Reading a minibinder interface on a bulb-type lectin domain

A positively charged arginine stands out beside the aromatic and aliphatic side chains of this site. It belongs to the target, a bulb-type lectin domain-containing protein from Mucilaginibacter, and facing it is a helical minibinder of 71 residues.

Target sequence: MRYTIDLNKITLANGYSIEFNYKIKKTLTVHDVVIIVIDPPYDVIYNYNVFAISLTGDFLWRIGEIGSYCWESDHCPYVEAIVNENHELVLFNWCDTAVIVNYQTGQVIRTYQTK

Starting binder: PPVTPEEIRELRALIEELGRIIEANEPRFGEYIPFHRFAVASLDRAAAEGDRAAYDRALRLAEDLRAIPAQ

The two are predicted to dock like this:
Amino acid sequence: MRYTIDLNKITLANGYSIEFNYKIKKTLTVHDVVIIVIDPPYDVIYNYNVFAISLTGDFLWRIGEIGSYCWESDHCPYVEAIVNENHELVLFNWCDTAVIVNYQTGQVIRTYQTK
Amino acid sequence: PPVTPEEIRELRALIEELGRIIEANEPRFGEYIPFHRFAVASLDRAAAEGDRAAYDRALRLAEDLRAIPAQ
């Protein structure tokens, strides 16, 4: 599978593209799902900044609320995405929280603190 | 059945109107800009390929976006 990134735009192999409102900071492909982390400016609170699309550009899910400890007024956007040794999608936010999600649905499975 | 040009034209007009509302109210609705972009992309695919599933996805996104200002 193949796609290209140009600032806020991802262009897929089928020629279709998606333009986000902020530039794309990180992408990661998990099986047939492309995980996209966008980079909001620090003067905007935009904490649910992770999207998933299919290889053909279909919207699949956006990351949702992670629990009662998540302060909506705090600047806690996601900054990193990896696949761990247990083959789980892990998202890391700016507030020292790691979030394990189902890559197909975006459902939060569990969270843990990184510091 | 394949998606008709009339269906495409009507949904595009709706999606364009929704985009204008979102942009005019960016402090309140700017969070939803990516979903408008997804709706446009799905409709473009439906138009290019006659793809009913892509049309249905665009329609669902548009309906979800329309419901937001009514809150």

All structures and binding effects here are computed, and only experiments could confirm them. Each round mutates the running best binder, initially the starting design, and is compared with it.

Problem 1. What follows from combining Glu31→Thr, Pro34→Trp and Arg57→Lys?

Solution. Predicted affinity falls sharply, and the starting design stays. Loop residue Glu31 had a salt bridge to target Arg62 and a backbone hydrogen bond to target Tyr46. In helix 2, Pro34 rested against target Phe20, Asn21 and Phe51, while Arg57 in helix 3 paired with target Asp58. The variant cannot be placed reliably. Lost charge pairing or tryptophan's bulk could be responsible.

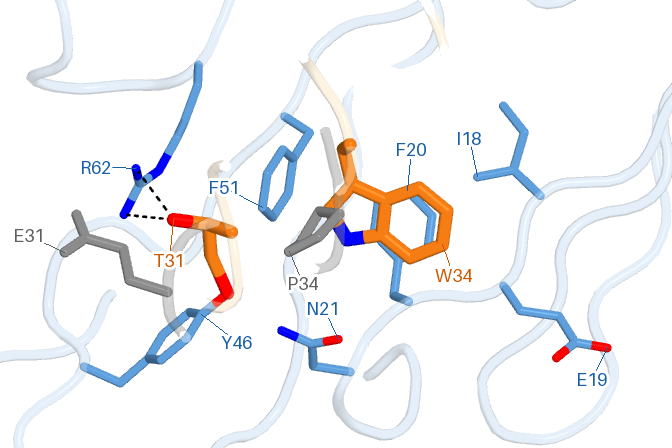
Pro34→Trp and Glu31→Thr near target Phe20, Asn21, Tyr46 and Arg62, with old side chains gray, new ones orange and target residues blue. The close-ups each come from a single predicted structure, whose polar contacts are dashed; some don't hold up in repeat predictions, and the text doesn't count them.

Problem 2. How does the binder fare with Glu31→Gln, Phe35→Asp and Ala41→Lys?

Solution. Predicted affinity increases, and this becomes the running best. Position 35 in helix 2 trades packing against target Phe59 and Arg62 for a salt bridge to Arg62, taking over from Glu31. Gln31 lies against target Tyr46 and makes a backbone hydrogen bond to Arg62. Where Ala41 only grazed the target, lysine reaches along its Ile18 and hydrogen-bonds to its Ser17 backbone.

Binder Leu61 also meets target Phe59, although Ile33, Arg37 and Glu49 lose contacts with target Asn21, Phe20 and Tyr16, respectively. The new polar pairings plausibly help, but the credit belongs to the set.

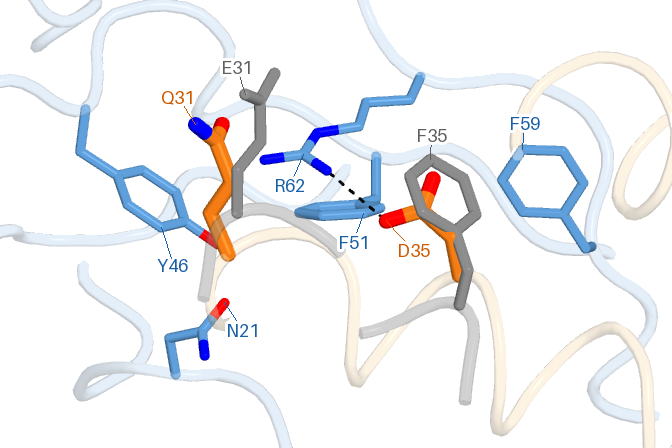
Glu31→Gln and Phe35→Asp near target Tyr46, Phe59 and Arg62.

Problem 3. What is the effect of Arg37→Lys, Phe38→Met, Arg45→Gln and Arg60→Tyr?

Solution. Computed binding goes down steeply, so the set is dropped. In helix 2, Arg37 hydrogen-bonded to the target's Glu19 backbone, Phe38 nestled among its Ile18, Phe20, Ile53 and Phe59, and Arg45 paired with its Asp58. Arg60, in helix 3, hardly reached the target. No dependable complex emerges, perhaps because an aromatic ring and a salt bridge go together.

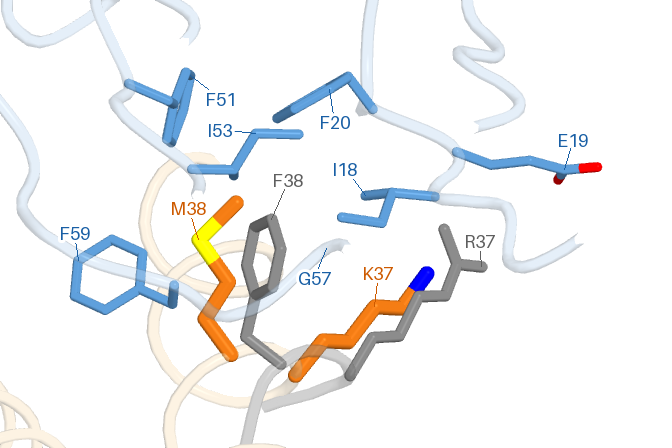
Phe38→Met and Arg37→Lys near target Ile18, Glu19, Phe20 and Phe59.

Problem 4. What does Pro34→Ser do alone?

Solution. The variant is a much poorer predicted binder and is set aside. Proline sat against target Phe20, Asn21 and Phe51, whereas the serine variant has no trustworthy placement. Serine offers less nonpolar surface and frees the backbone near the start of helix 2, either of which could matter.

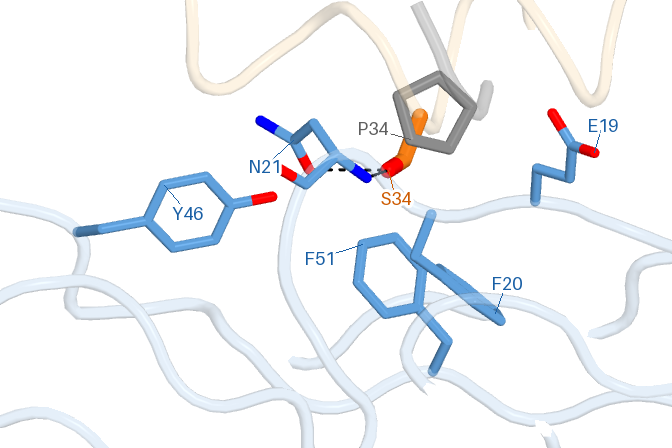
Pro34→Ser near target Phe20, Asn21 and Phe51.

Problem 5. How does Pro1→Met, at the binder's N-terminus, compare?

Solution. Predicted binding is improved, and Met1 joins the running best. Neither residue touches the target consistently, so the contacts do not explain the gain.

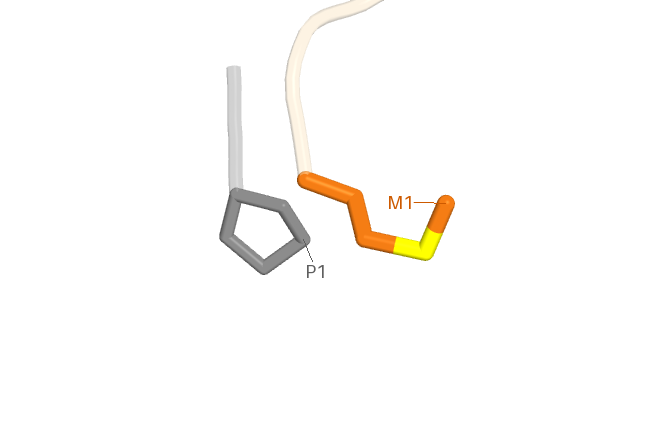
Pro1→Met, with no target residue close enough to draw.

Problem 6. What happens with Asp64→Glu in helix 3?

Solution. Predicted binding is essentially unchanged, and Asp64 stays. The side chain lengthens but keeps its charge, and neither version makes lasting contact with the target.

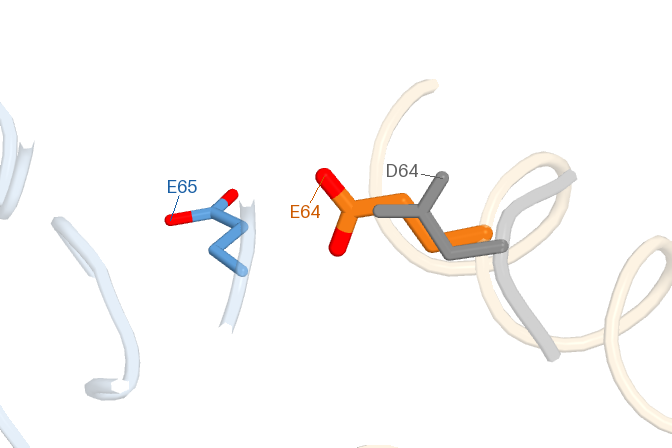
Asp64→Glu near target Glu65.

Problem 7. What comes of Phe38→Leu in helix 2?

Solution. Predicted affinity decreases greatly, leaving the running best as it is. Phenylalanine bridged target Ile18, Phe20, Ile53 and Phe59, but leucine yields no reliable binding arrangement. Hydrophobicity alone seems insufficient: a shorter, branched side chain probably cannot cover the patch as a flat ring does.

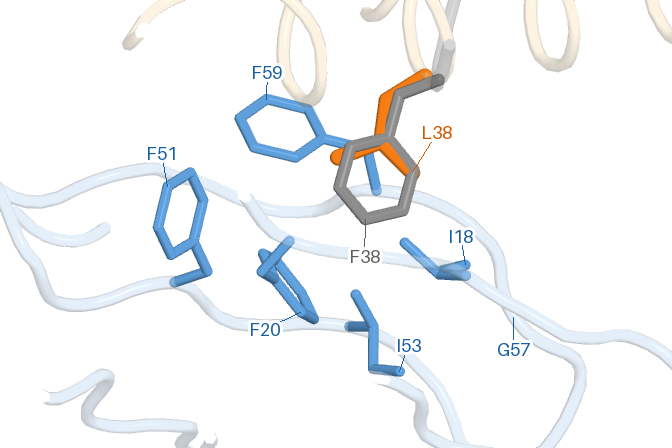
Phe38→Leu among target Ile18, Phe20, Ile53 and Phe59.

Problem 8. What results from Gly30→Arg, Phe38→Leu, Lys41→Arg and Arg45→Leu?

Solution. Predicted binding is heavily reduced, and none is kept. Loop residue Gly30 had a backbone hydrogen bond to target Asn21, Lys41 engaged target Ser17 and Ile18, and Arg45 paired with target Asp58. The variant's position is uncertain. Leu38 causes a large loss by itself, so the other mutations cannot be judged.

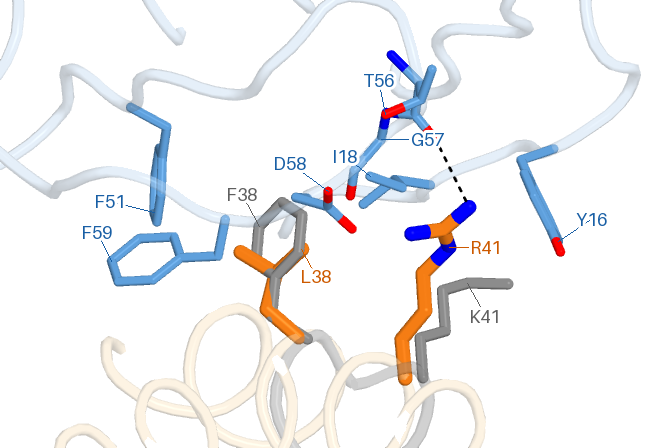
Phe38→Leu and Lys41→Arg near target Tyr16, Ile18 and Phe59.

Problem 9. How do Tyr32→Phe, Phe38→Leu, Arg45→Tyr and Arg57→Lys perform together?

Solution. Computed binding goes far down, and the variant is discarded. Loop residue Tyr32 only brushed target Arg62, while binder Arg45 and Arg57 both formed salt bridges with target Asp58. Tyrosine cannot supply that charge, though lysine can. No convincing complex forms, and Leu38 again could suffice to explain it.

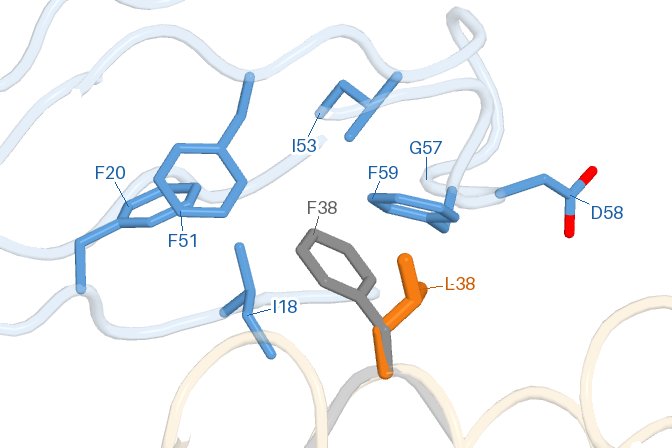
Phe38→Leu laid onto the earlier design's pose, near target Ile18, Phe20, Ile53 and Phe59.

Problem 10. What about Gln31→Ala, Asp35→Leu, Phe38→Tyr and Leu61→Ala?

Solution. This is a far poorer predicted binder and goes no further. Leucine cannot continue Asp35's salt bridge to target Arg62. The alanines shorten side chains that lay against target Tyr46 and Phe59, and Tyr38 brings a hydroxyl to the hydrophobic patch. With no credible placement, these possible causes stay entangled.

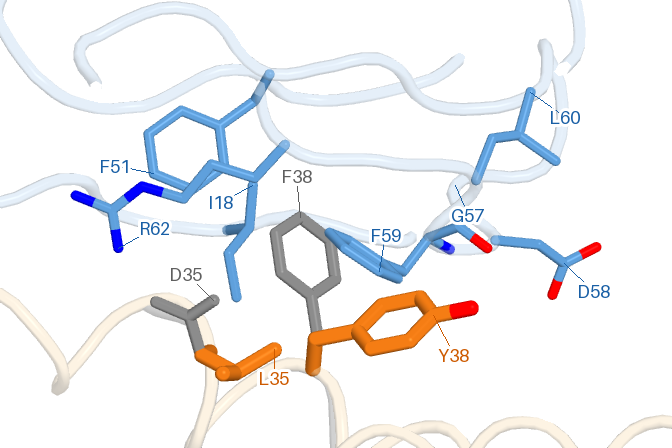
Phe38→Tyr and Asp35→Leu laid onto the earlier design's pose, near target Ile18, Phe59 and Arg62.

Problem 11. Where do Gln31→Tyr, Asp35→Gln and Leu61→Phe lead?

Solution. Predicted affinity falls a long way, and the running best holds. Gln35 lacks the charge that paired with target Arg62, while larger rings replace the side chains touching target Tyr46 and Phe59. Crowding or lost charge pairing may explain why no reliable complex appears, even with binder Phe38 intact.

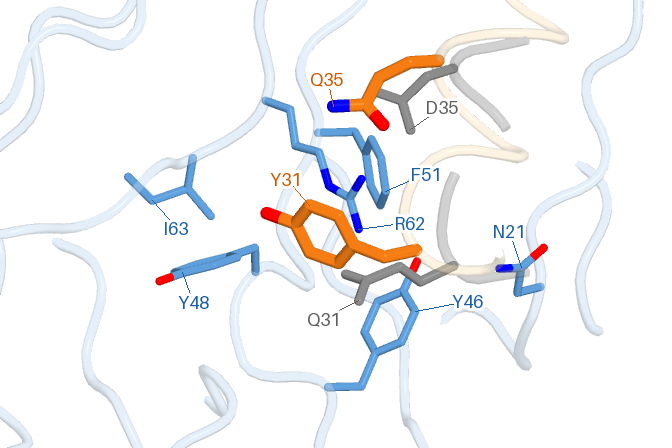
Gln31→Tyr and Asp35→Gln near target Tyr46, Phe51 and Arg62.

Problem 12. How does the design respond to Pro34→His?

Solution. Predicted affinity decreases, so Pro34 remains. Histidine keeps proline's partners, adds packing against target Tyr22 and Tyr46, and hydrogen-bonds to Tyr46 and the target's Asn21 backbone. Nearby binder residues gain contacts too. However, the backbone hydrogen bonds from binder Gly30 to target Asn21 and from binder Gln31 to target Arg62 disappear. Together with the serine result, this suggests that proline's compact, rigid ring helps seat the preceding loop.

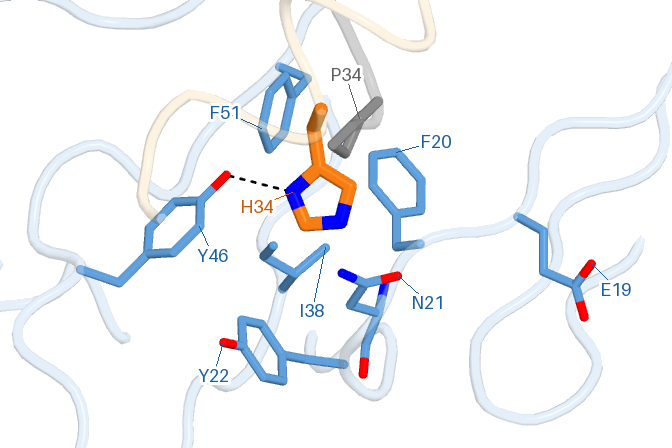
Pro34→His near target Phe20, Asn21, Tyr22 and Tyr46.

Problem 13. What does Phe38→Tyr do on its own?

Solution. Predicted binding is severely reduced, and tyrosine is not adopted. Phenylalanine's fit among target Ile18, Phe20, Ile53 and Phe59 gives way to an uncertain placement. The only addition is a hydroxyl, which may lack room or a hydrogen-bond partner. This mutation could alone account for round 10.

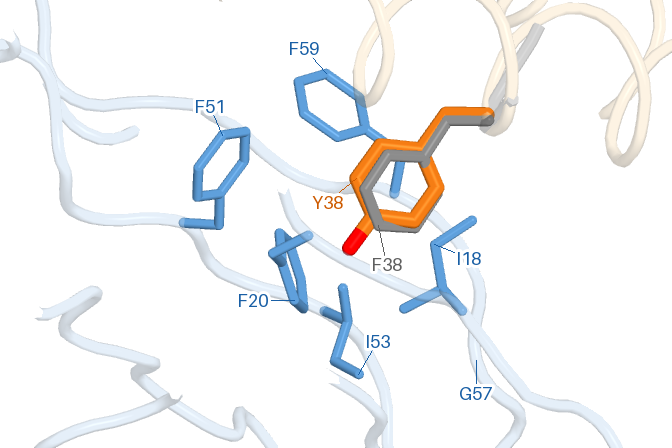
Phe38→Tyr laid onto the earlier design's pose, among target Ile18, Phe20, Ile53 and Phe59.

Problem 14. What is the outcome of Phe38→Asp?

Solution. Computed binding goes down drastically, and Phe38 stays. No dependable complex is found. A short, charged side chain would leave the same hydrophobic patch unfilled and be costly to shield from water. With leucine and tyrosine, it points to a need for both the right shape and a nonpolar surface.

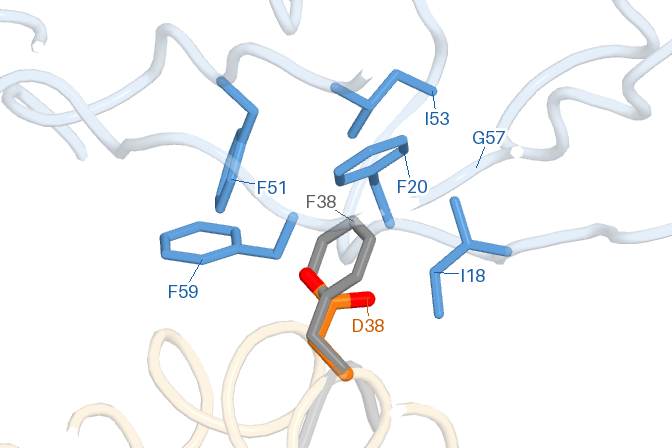
Phe38→Asp laid onto the earlier design's pose, among target Ile18, Phe20, Ile53 and Phe59.

Problem 15. How does Arg37→Met in helix 2 fare?

Solution. Predicted affinity holds about level, and Arg37 is retained. Arginine lay along target Ile18 and hydrogen-bonded to the target's Glu19 backbone. Methionine loses that bond but touches both Ile18 and target Phe20, which binder Pro34 ceases to contact. Binder Asp35 and Arg45 pack more closely with their partners. Packing appears to compensate, making the charge at 37 dispensable.

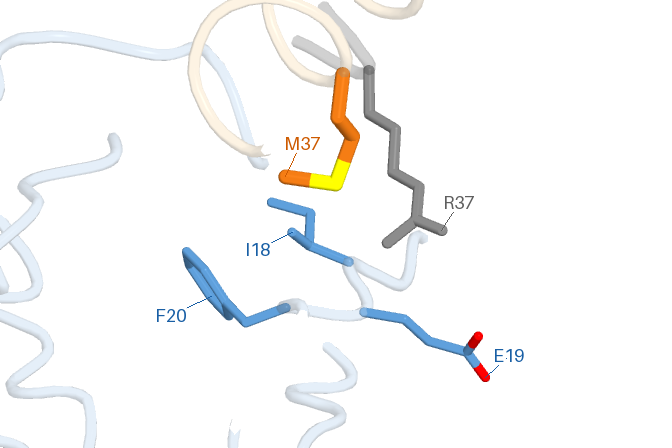
Arg37→Met near target Ile18, Glu19 and Phe20.

Problem 16. What follows from Gln31→His in the loop?

Solution. The result is a poorer predicted binder, so Gln31 stays. Histidine preserves the packing against target Tyr46 and the backbone hydrogen bond to target Arg62. It adds a hydrogen bond to the target's Ile45 backbone, and binder Arg37 now leans on target Glu19. These contacts do not account for the decline.

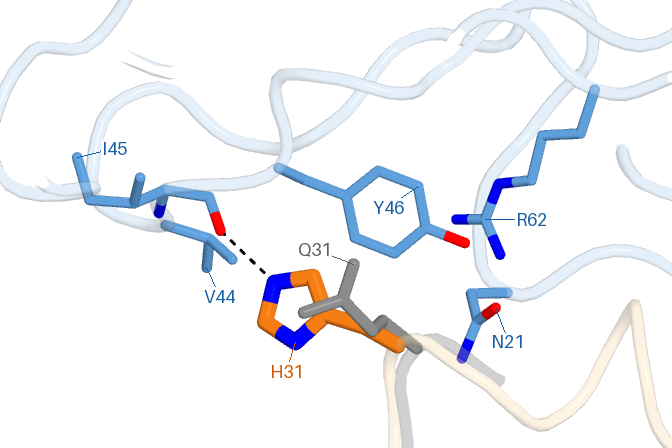
Gln31→His near target Ile45, Tyr46 and Arg62.

Problem 17. What do Pro27→Glu, Asp51→Ser, Asp64→Glu and Pro69→Val do together?

Solution. Predicted affinity rises, and all are carried forward. Positions 27 and 51 lie in loops, and 64 and 69 in helix 3. None contacts the target steadily before or after, yet binder Gln31 gains a further hydrogen bond to target Arg62. Replacing prolines might let the backbone settle differently, but that is conjecture. Only Glu64 has been tested alone, with no clear effect.

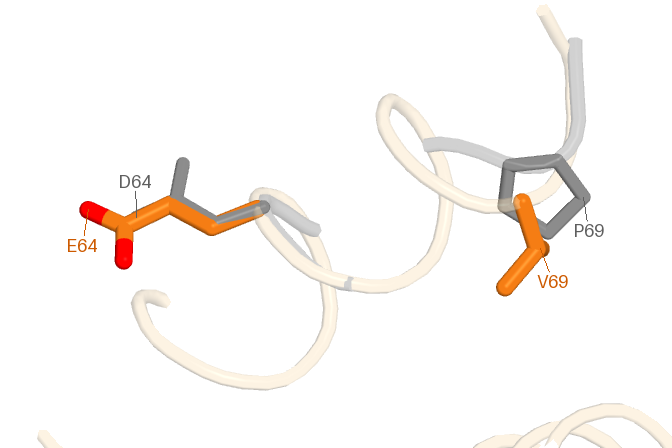
Asp64→Glu and Pro69→Val, with no target residue close enough to draw.

The overall best design combines the mutations of rounds 2, 5 and 17. It is a far better predicted binder than the start, with a confidently modelled interface.

Final binder: MPVTPEEIRELRALIEELGRIIEANEERFGQYIPDHRFAVKSLDRAAAEGSRAAYDRALRLAEELRAIVAQ

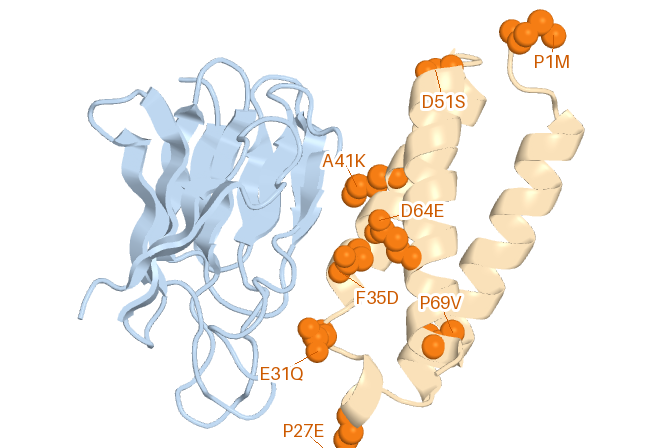
The final complex, with the target pale blue, the binder pale orange and side chains that differ from the start as orange spheres.

For this target, the predictions favor phenylalanine at binder position 38, against the target's Ile18, Phe20, Ile53 and Phe59, and proline at 34, against its Phe20, Asn21 and Phe51. Around that core, they favor Gln31 and acidic Asp35 facing target Arg62, and a long Lys41 reaching the target's Ser17 backbone. The best design also keeps Gly30 beside target Asn21, Leu61 on target Phe59, and positively charged Arg45 and Arg57 at target Asp58. Apart from Gln31, these surrounding residues are never tested singly, so their support is weaker. Position 37 accepts either arginine or methionine.

The predictions argue against leucine, tyrosine or aspartate at 38, serine or histidine at 34, and histidine at 31. They also caution against simply adding contacts, since both histidines make new ones while predicted affinity falls.